# Minibinder mutations against a Desulfovibrionaceae Gp37 family protein

The starting binder covered a patch of strands and loops on its target, a Gp37 family protein from Desulfovibrionaceae. Valine, isoleucine and methionine side chains formed the nonpolar part of this surface, with many acidic residues around them.

Target sequence, possibly a single domain: MATTNEILAAVRERLATLPLAAELWPEHHEKYRLNHPLGAALVGYAGARFGDAKDVGICIQERDMVIPVILCFRQLNGPNGAIDMLDRVRTLLLGFAPPDCDKILLQAEKFAGEEDRVWWYQLDVACRTMAVEDAEEEDGPVLTHLNYEEQPL

Starting binder, 78 residues in three helices: QRRRRDDEDVKELFKEFLDALEELLEDEDDLDDEDRDEIDLIMRFFRFKKRRGSARGIYLFRKMFRYLKRKLRRRRRR

Backbone model:
Amino acid sequence: MATTNEILAAVRERLATLPLAAELWPEHHEKYRLNHPLGAALVGYAGARFGDAKDVGICIQERDMVIPVILCFRQLNGPNGAIDMLDRVRTLLLGFAPPDCDKILLQAEKFAGEEDRVWWYQLDVACRTMAVEDAEEEDGPVLTHLNYEEQPL
Amino acid sequence: QRRRRDDEDVKELFKEFLDALEELLEDEDDLDDEDRDEIDLIMRFFRFKKRRGSARGIYLFRKMFRYLKRKLRRRRRR
Repeated sequence: MATTNEILAAVRERLATLPLAAELWPEHHEKYRLNHPLGAALVGYAGARFGDAKDVGICIQERDMVIPVILCFRQLNGPNGAIDMLDRVRTLLLGFAPPDCDKILLQAEKFAGEEDRVWWYQLDVACRTMAVEDAEEEDGPVLTHLNYEEQPL
Repeated sequence: QRRRRDDEDVKELFKEFLDALEELLEDEDDLDDEDRDEIDLIMRFFRFKKRRGSARGIYLFRKMFRYLKRKLRRRRRR
């Protein structure tokens, strides 16, 4: 399964197509300073809920991730303002499938405040994937049975 | 090395398996909700793995495939 970091990187990369600074959430968000002339989109990870474990030869659980996207922009209204960019981010992310994930769905959006004349919004998206038992080749001679030229599987 | 060729063969195997499972879901009207949920979960897993095409997952494929075949055989014999 794709790692959490791979999934977050895919979301960041998709947001990078917009005229903004697309970044992962800063390690010390209280020290974050907006350097882009318009604004930024900051991709976080708020956690996941796991479904019931199913044993189908291996253990699998559904994993429903929450990915907050924090927008911070120098203008509130009008073209390239926070509200305009929120609309564009929402459209860009709805239906996007990160690696090993279902299509992203929207969960919530809210005003997150104004600080130092920068306008903040938060868009939470849901990203469904799986948690899968790591039962690799240690349990069997898998490579012995993978000669596709002589013994197709 | 044959690693890249093995990965492409694994992708084709996963595609054939997914196609067979999709036909099974369409053809079997008497699957209960639990069986359908398990099949759907297995199909989602292999859709993800088919995209990546890694031979590393082939052992997991066999475990799931054997489980599913055994389960469906028991239902048909009734």

Helices 2 and 3 of the binder lay across the target's Val56, Ile58, Ile60, Met130 and Val132, and formed salt bridges with acids including Glu62, Asp100 and Asp102. All structures and binding effects described here were predicted from modelled interfaces, and none was measured. Each mutant was built on and compared with the working design, the best sequence up to that point.

## R5Y and Y59R

R5Y with Y59R left predicted affinity about the same, and neither was kept. Binder position 5 had no steady contact either way. In helix 3, Tyr59 had touched the target's Asp139 and Val142 and hydrogen-bonded to the Asp139 backbone. In a shifted pose, Arg59 bonded to the target's Glu136 backbone instead, apparently an even trade.

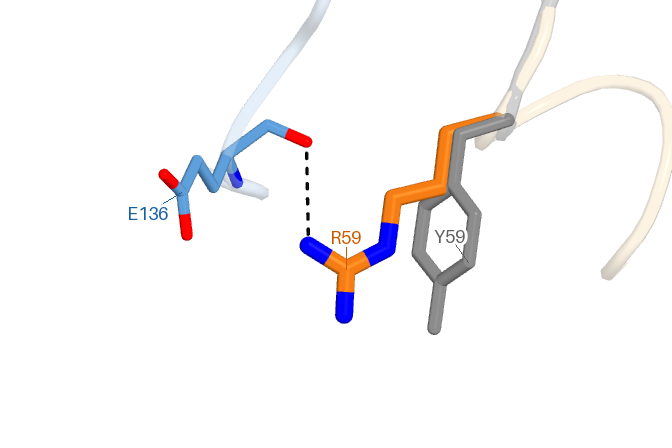
Y59R near target Glu136, with the old binder laid onto the new pose; close-ups show old side chains in gray, new ones in orange and target residues in blue. Each close-up shows one of several predicted models, with close polar atoms joined by dashes; the text follows the consensus of the predictions, so the two can differ.

## R2L and D6Q

The calculation was essentially indifferent to R2L with D6Q, so the starting sequence remained. Neither helix 1 position engaged the target steadily, before or after. The binder's Tyr59 stopped resting against target Asp139, at no evident cost.

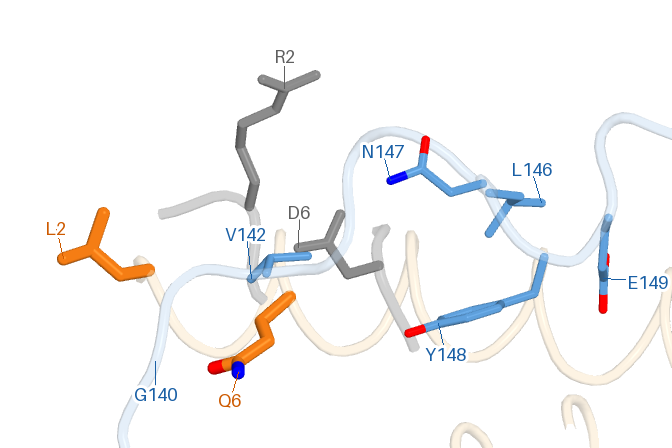
R2L and D6Q, with target residues including Val142, Leu146 and Tyr148.

## R56Q and K63R

R56Q with K63R gave a predicted gain and became the working design. The binder's loop residue Arg56 had only grazed target Glu136 and Glu137, whereas Gln56 hydrogen-bonded to Asp134 and the Ala135 backbone. As the pose shifted, Arg63 in helix 3 kept lysine's contact with target Ile58, moved its salt bridge from Asp139 to Glu133 and bonded to the Gly57 backbone. Either set of new hydrogen bonds could have helped.

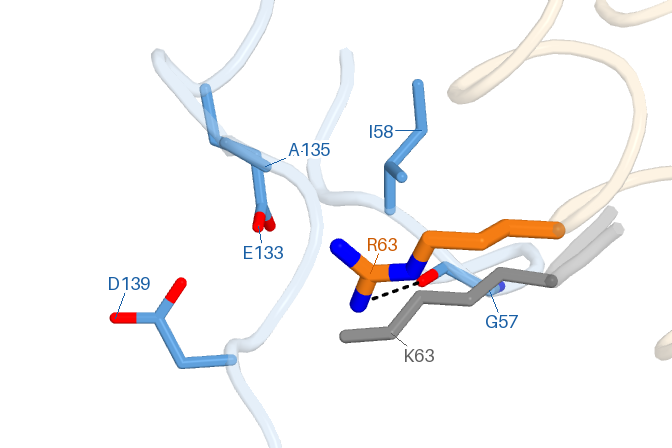
K63R with target Gly57, Ile58, Glu133 and Asp139.

## L60H

With L60H, the modelled interaction got much stronger, and the mutation was carried forward. Leu60 in helix 3 had leaned on the target's Ile58. Histidine preserved that contact, reached Ala135 and hydrogen-bonded to the Glu133 backbone. A ring that can both cover nonpolar surface and form hydrogen bonds probably suited this boundary between the two environments. The pose also shifted, and binder Gln56 lost its bond to target Asp134.

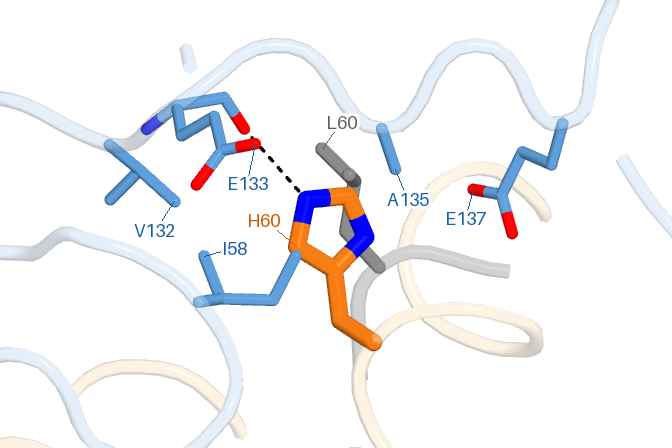
L60H with target Ile58, Glu133 and Ala135, the old binder laid onto the new pose.

## L25F and L41M

L25F with L41M was disfavored by the calculation and dropped. Binder position 25 in helix 1 made no steady target contact. In helix 2, Met41 retained leucine's contacts with target Lys54, Ile60, Glu62 and Met130 and added Gln61, in a shifted pose. These contacts did not explain the result.

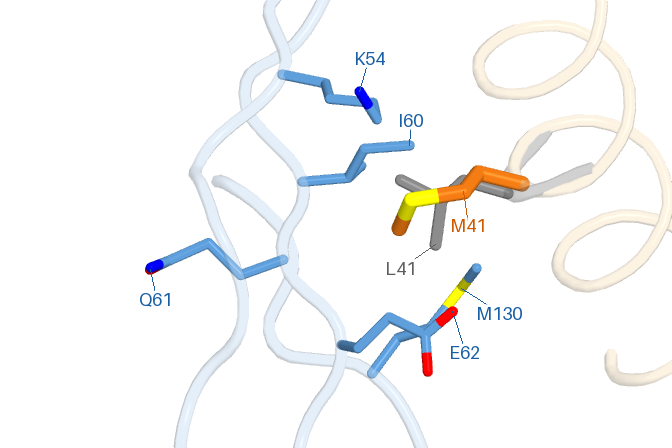
L41M with target Lys54, Ile60, Gln61, Glu62 and Met130.

## E34G, R44L, F45L and K49V

Together, E34G, R44L, F45L and K49V brought a large predicted loss and were discarded. In binder helix 2, Leu44 could not replace arginine's salt bridges to target Glu62 and Asp102, nor Val49 lysine's bridge to Asp100. Leu45 traded target Val132 for Met130, while Gly34 gave up a faint contact with Lys54 and may have loosened the helix. The pose shifted. Removing positive charges opposite acids was a plausible cause, though no mutation was isolated here.

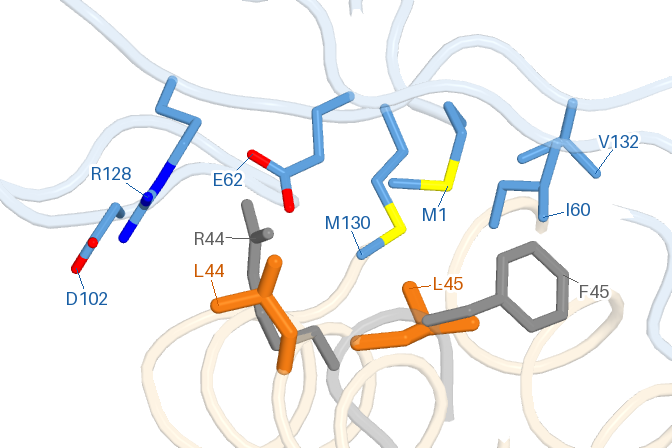
R44L and F45L with target Met1, Glu62, Asp102, Met130 and Val132.

## K49W

Predicted affinity was far lower with K49W alone, and the lysine stayed. The binder's Lys49 had formed a salt bridge with target Asp100, while tryptophan found no steady partner. A bulky, neutral ring was evidently a poor substitute for a flexible positive charge beside this acidic loop.

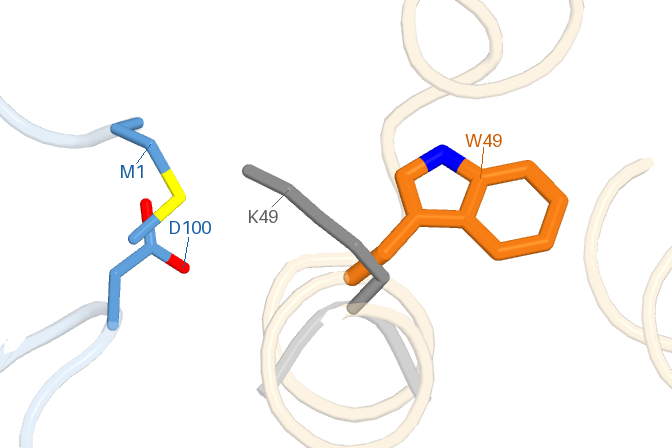
K49W with target Met1 and Asp100.

## M64L

M64L weakened the modelled interaction and was not adopted. Both side chains at this helix 3 position touched the target's Val56 and Ile58, but the pose shifted, and binder Tyr59 exchanged target Glu137 for Glu136. Unbranched methionine may have fitted the nonpolar surface more easily, although the contacts alone did not show why.

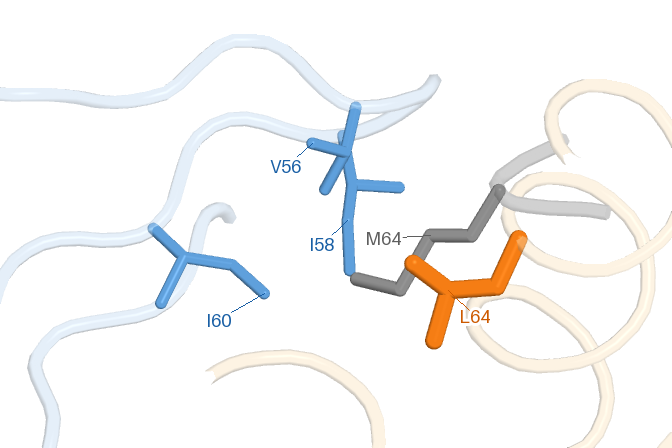
M64L with target Val56, Ile58 and Ile60.

## E38D, R44Y, F45M and H60S

The combination of E38D, R44Y, F45M and H60S was strongly disfavored by the calculation and set aside. The binder's Asp38 still touched target Val56. Tyr44 replaced arginine's salt bridges with a hydrogen bond to target Asp102, and Met45 moved from Met1 and Val132 to Ile60 and Met130. Ser60 lost histidine's bond to the target's Glu133 backbone and hardly reached its neighbours. With the pose shifting too, the cost could not be apportioned.

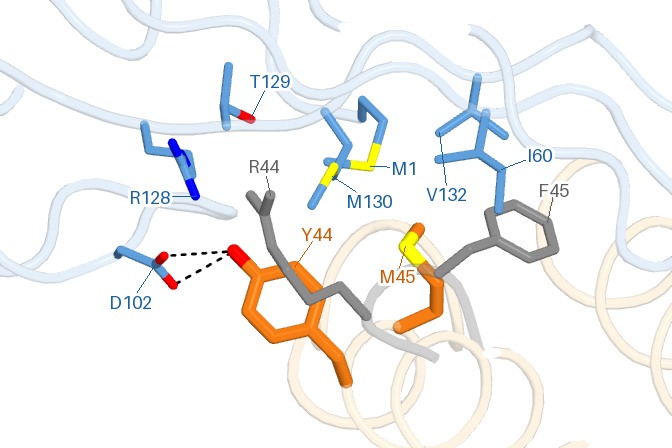
R44Y and F45M with target Met1, Ile60, Asp102, Met130 and Val132.

## E38K and Y67I

E38K with Y67I produced a large predicted loss and was rejected. The binder's Glu38 and Tyr67 had both rested against target Val56, from helices 2 and 3 respectively. The mutant could not be placed reliably, so its contacts were unknown. Charge reversal near target Lys54 or removal of the aromatic ring might have been responsible.

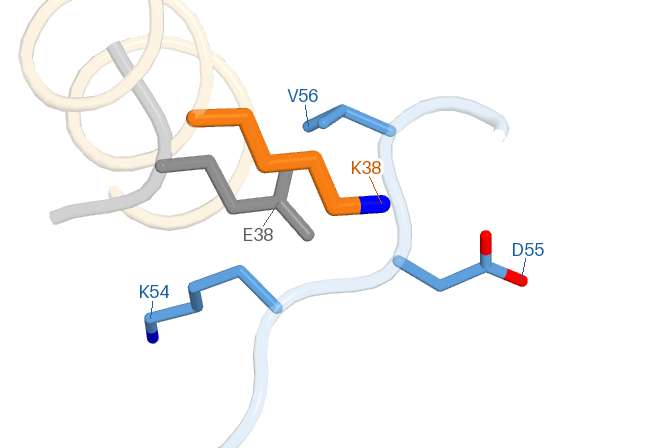
E38K with target Lys54, Asp55 and Val56.

## L41V, I42A, R51K and A55D

Predicted affinity was lower for L41V, I42A, R51K and A55D together, leaving the working design unchanged. In binder helix 2, the shorter Val41 no longer reached target Glu62 or Met130, and Ala42 lost Val56. Lys51 lacked arginine's hydrogen bond to the target's Cys101 backbone, while loop position 55 stayed free of steady contacts. Thinner packing and the missing bond may both have contributed.

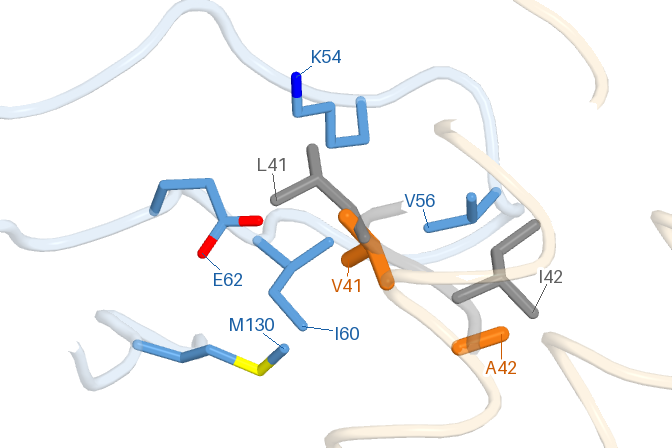
L41V and I42A with target Lys54, Val56, Ile60, Glu62 and Met130.

## R2Y and L41M

The calculation favored R2Y with L41M, and both entered the working design. The binder's Tyr2 had no steady target contact, and Met41 again added target Gln61 to leucine's contacts. Elsewhere, Phe17 and Leu21 in helix 1 now met the target's Leu153. Since L41M had also appeared in a predicted loss alongside L25F, methionine could not be credited on its own.

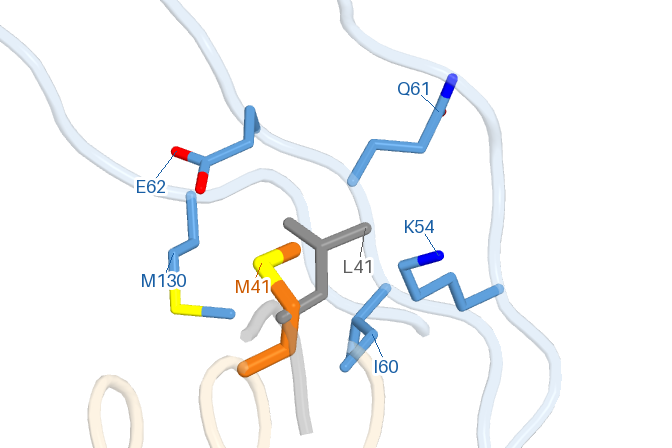
L41M with target Lys54, Ile60, Gln61, Glu62 and Met130.

## D30K, D40E, F48L and Y59H

The modelled interaction got stronger with D30K, D40E, F48L and Y59H, and all were retained. Binder positions 30 and 40 had no steady target contacts. Leu48 kept phenylalanine's contacts with the target's Asp100–Asp102 loop and Met130, but lost Met1 and Thr129. His59 lay along target Ala135–Glu137, as tyrosine had. Nearby, binder Arg44 settled against target Glu62 and His60 reached Val132, so the smaller side chains may have let their neighbours sit closer.

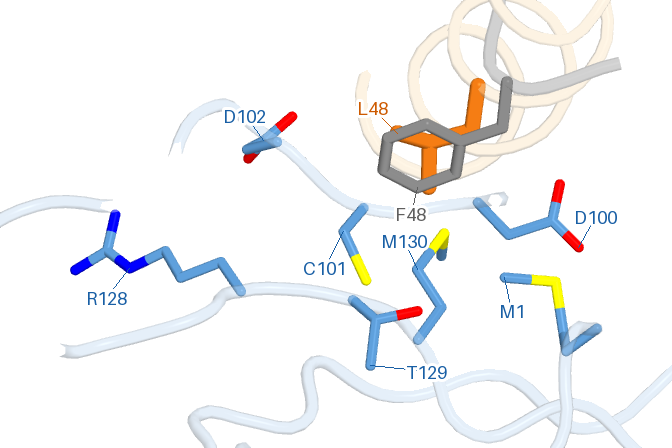
F48L with target Met1, Asp100, Cys101, Asp102 and Met130.

## M43A

M43A led to a large predicted loss and was not kept. Neither side chain at this helix 2 position contacted the target steadily, yet the binder's Leu13 and Phe61 both lost target Tyr148. The effect was presumably indirect, perhaps because methionine helped hold the binder's helices in place.

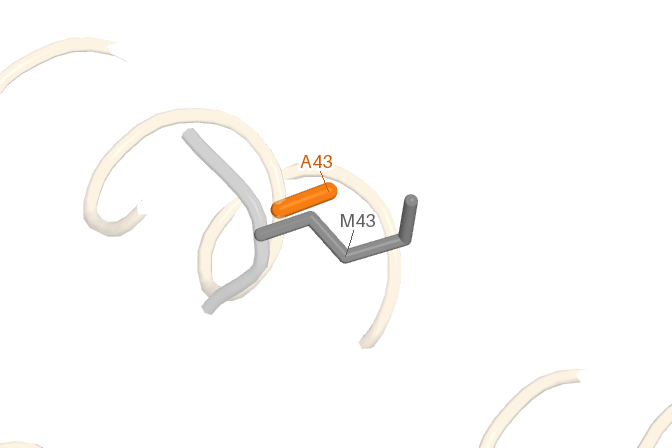
M43A, with no target residue close enough to be drawn.

## E38N

E38N lowered predicted affinity, so the glutamate remained. The binder's Asn38 still touched target Val56, leaving no clear local explanation, although a negative charge near target Lys54 may have been useful. Farther away, binder Leu13 and Phe61 lost target Tyr148, while Leu13 and Phe65 picked up Leu146.

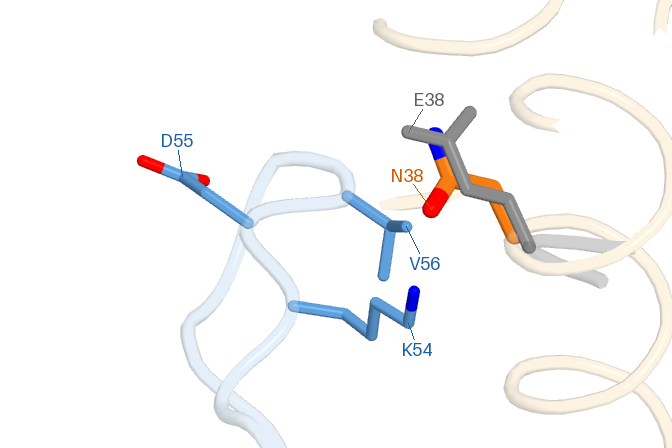
E38N with target Lys54, Asp55 and Val56.

## R51K

On its own, R51K was disfavored by the calculation and left out. The binder's Arg51 had hydrogen-bonded to the target's Cys101 backbone, whereas lysine formed a salt bridge with Asp102. Binder His60 also lost target Val132, and Lys69 its bond to the Gln151 backbone. Positive charge alone seemed insufficient here, perhaps because the backbone bond depended on arginine's reach and geometry.

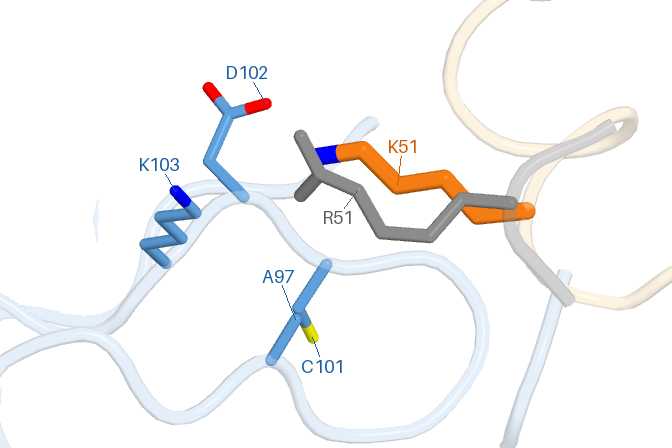
R51K with target Ala97, Cys101, Asp102 and Lys103.

## D6S and L13F

D6S with L13F made the modelled interaction much weaker, and neither was adopted. Binder position 6 had no steady contact in either form. Leu13 in helix 1 had touched the target's Thr144 and Tyr148, but Phe13 kept only Thr144, and binder Phe61 also lost Tyr148. The larger ring may have crowded that tyrosine out, though D6S was not tested separately.

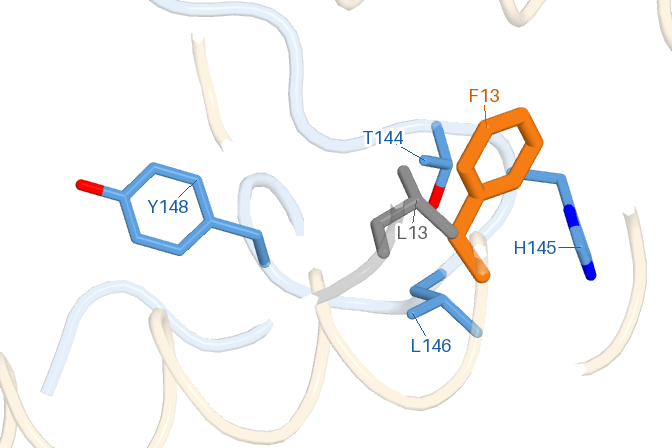
L13F with target Thr144, His145, Leu146 and Tyr148.

## The resulting design

The best design overall carried R2Y, D30K, D40E, L41M, F48L, R56Q, Y59H, L60H and K63R. Its predicted affinity was far higher than the starting binder's, and its interface was modelled with confidence.

Final sequence: QYRRRDDEDVKELFKEFLDALEELLEDEDKLDDEDRDEIEMIMRFFRLKKRRGSAQGIHHFRRMFRYLKRKLRRRRRR

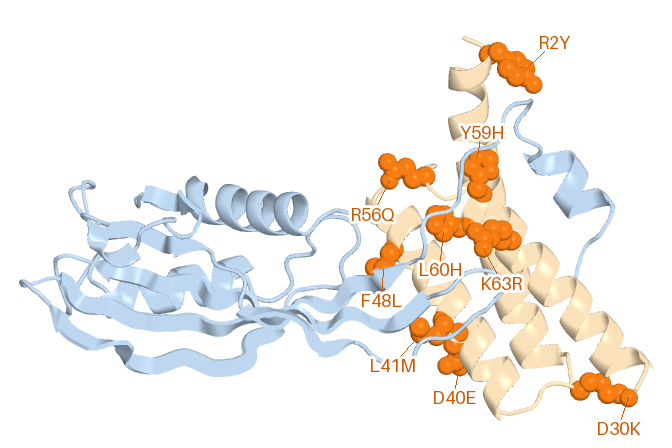
The whole final complex, with the target in pale blue, the binder in pale orange and side chains that differ from the start as orange spheres.

## What the predictions favored on this target

Over the target's Val56, Ile58, Ile60, Met130 and Val132, the favored designs placed sizeable nonpolar side chains: binder Met41, Ile42, Phe45, Leu48, Met64 and Tyr67. At the edge of that patch, His60 combined packing with a bond to the target's Glu133 backbone and gave the clearest predicted gain from a single mutation.

Opposite the target's acids, the predictions favored long, positive side chains. Binder Arg44 paired with target Glu62 and Asp102, Lys49 and Arg52 with Asp100, and Arg63 with Glu133. Arginine was preferred to lysine at binder position 51, beside the target's Cys101 backbone, and glutamate to asparagine at position 38.

The target's C-terminal Tyr148 and Leu153 offered another nonpolar site, covered by binder Leu13, Phe17, Phe61, Phe65 and Leu72. Mutants that disturbed the Tyr148 contacts were disfavored by the calculation. The predictions also argued against removing the positive charge at binder position 49, swapping Met64 for leucine, or trimming Met43 merely because it did not touch the target. They counted against neutral replacements of Arg44 and smaller side chains at positions 41 and 42 as well, though only in combination with other mutations.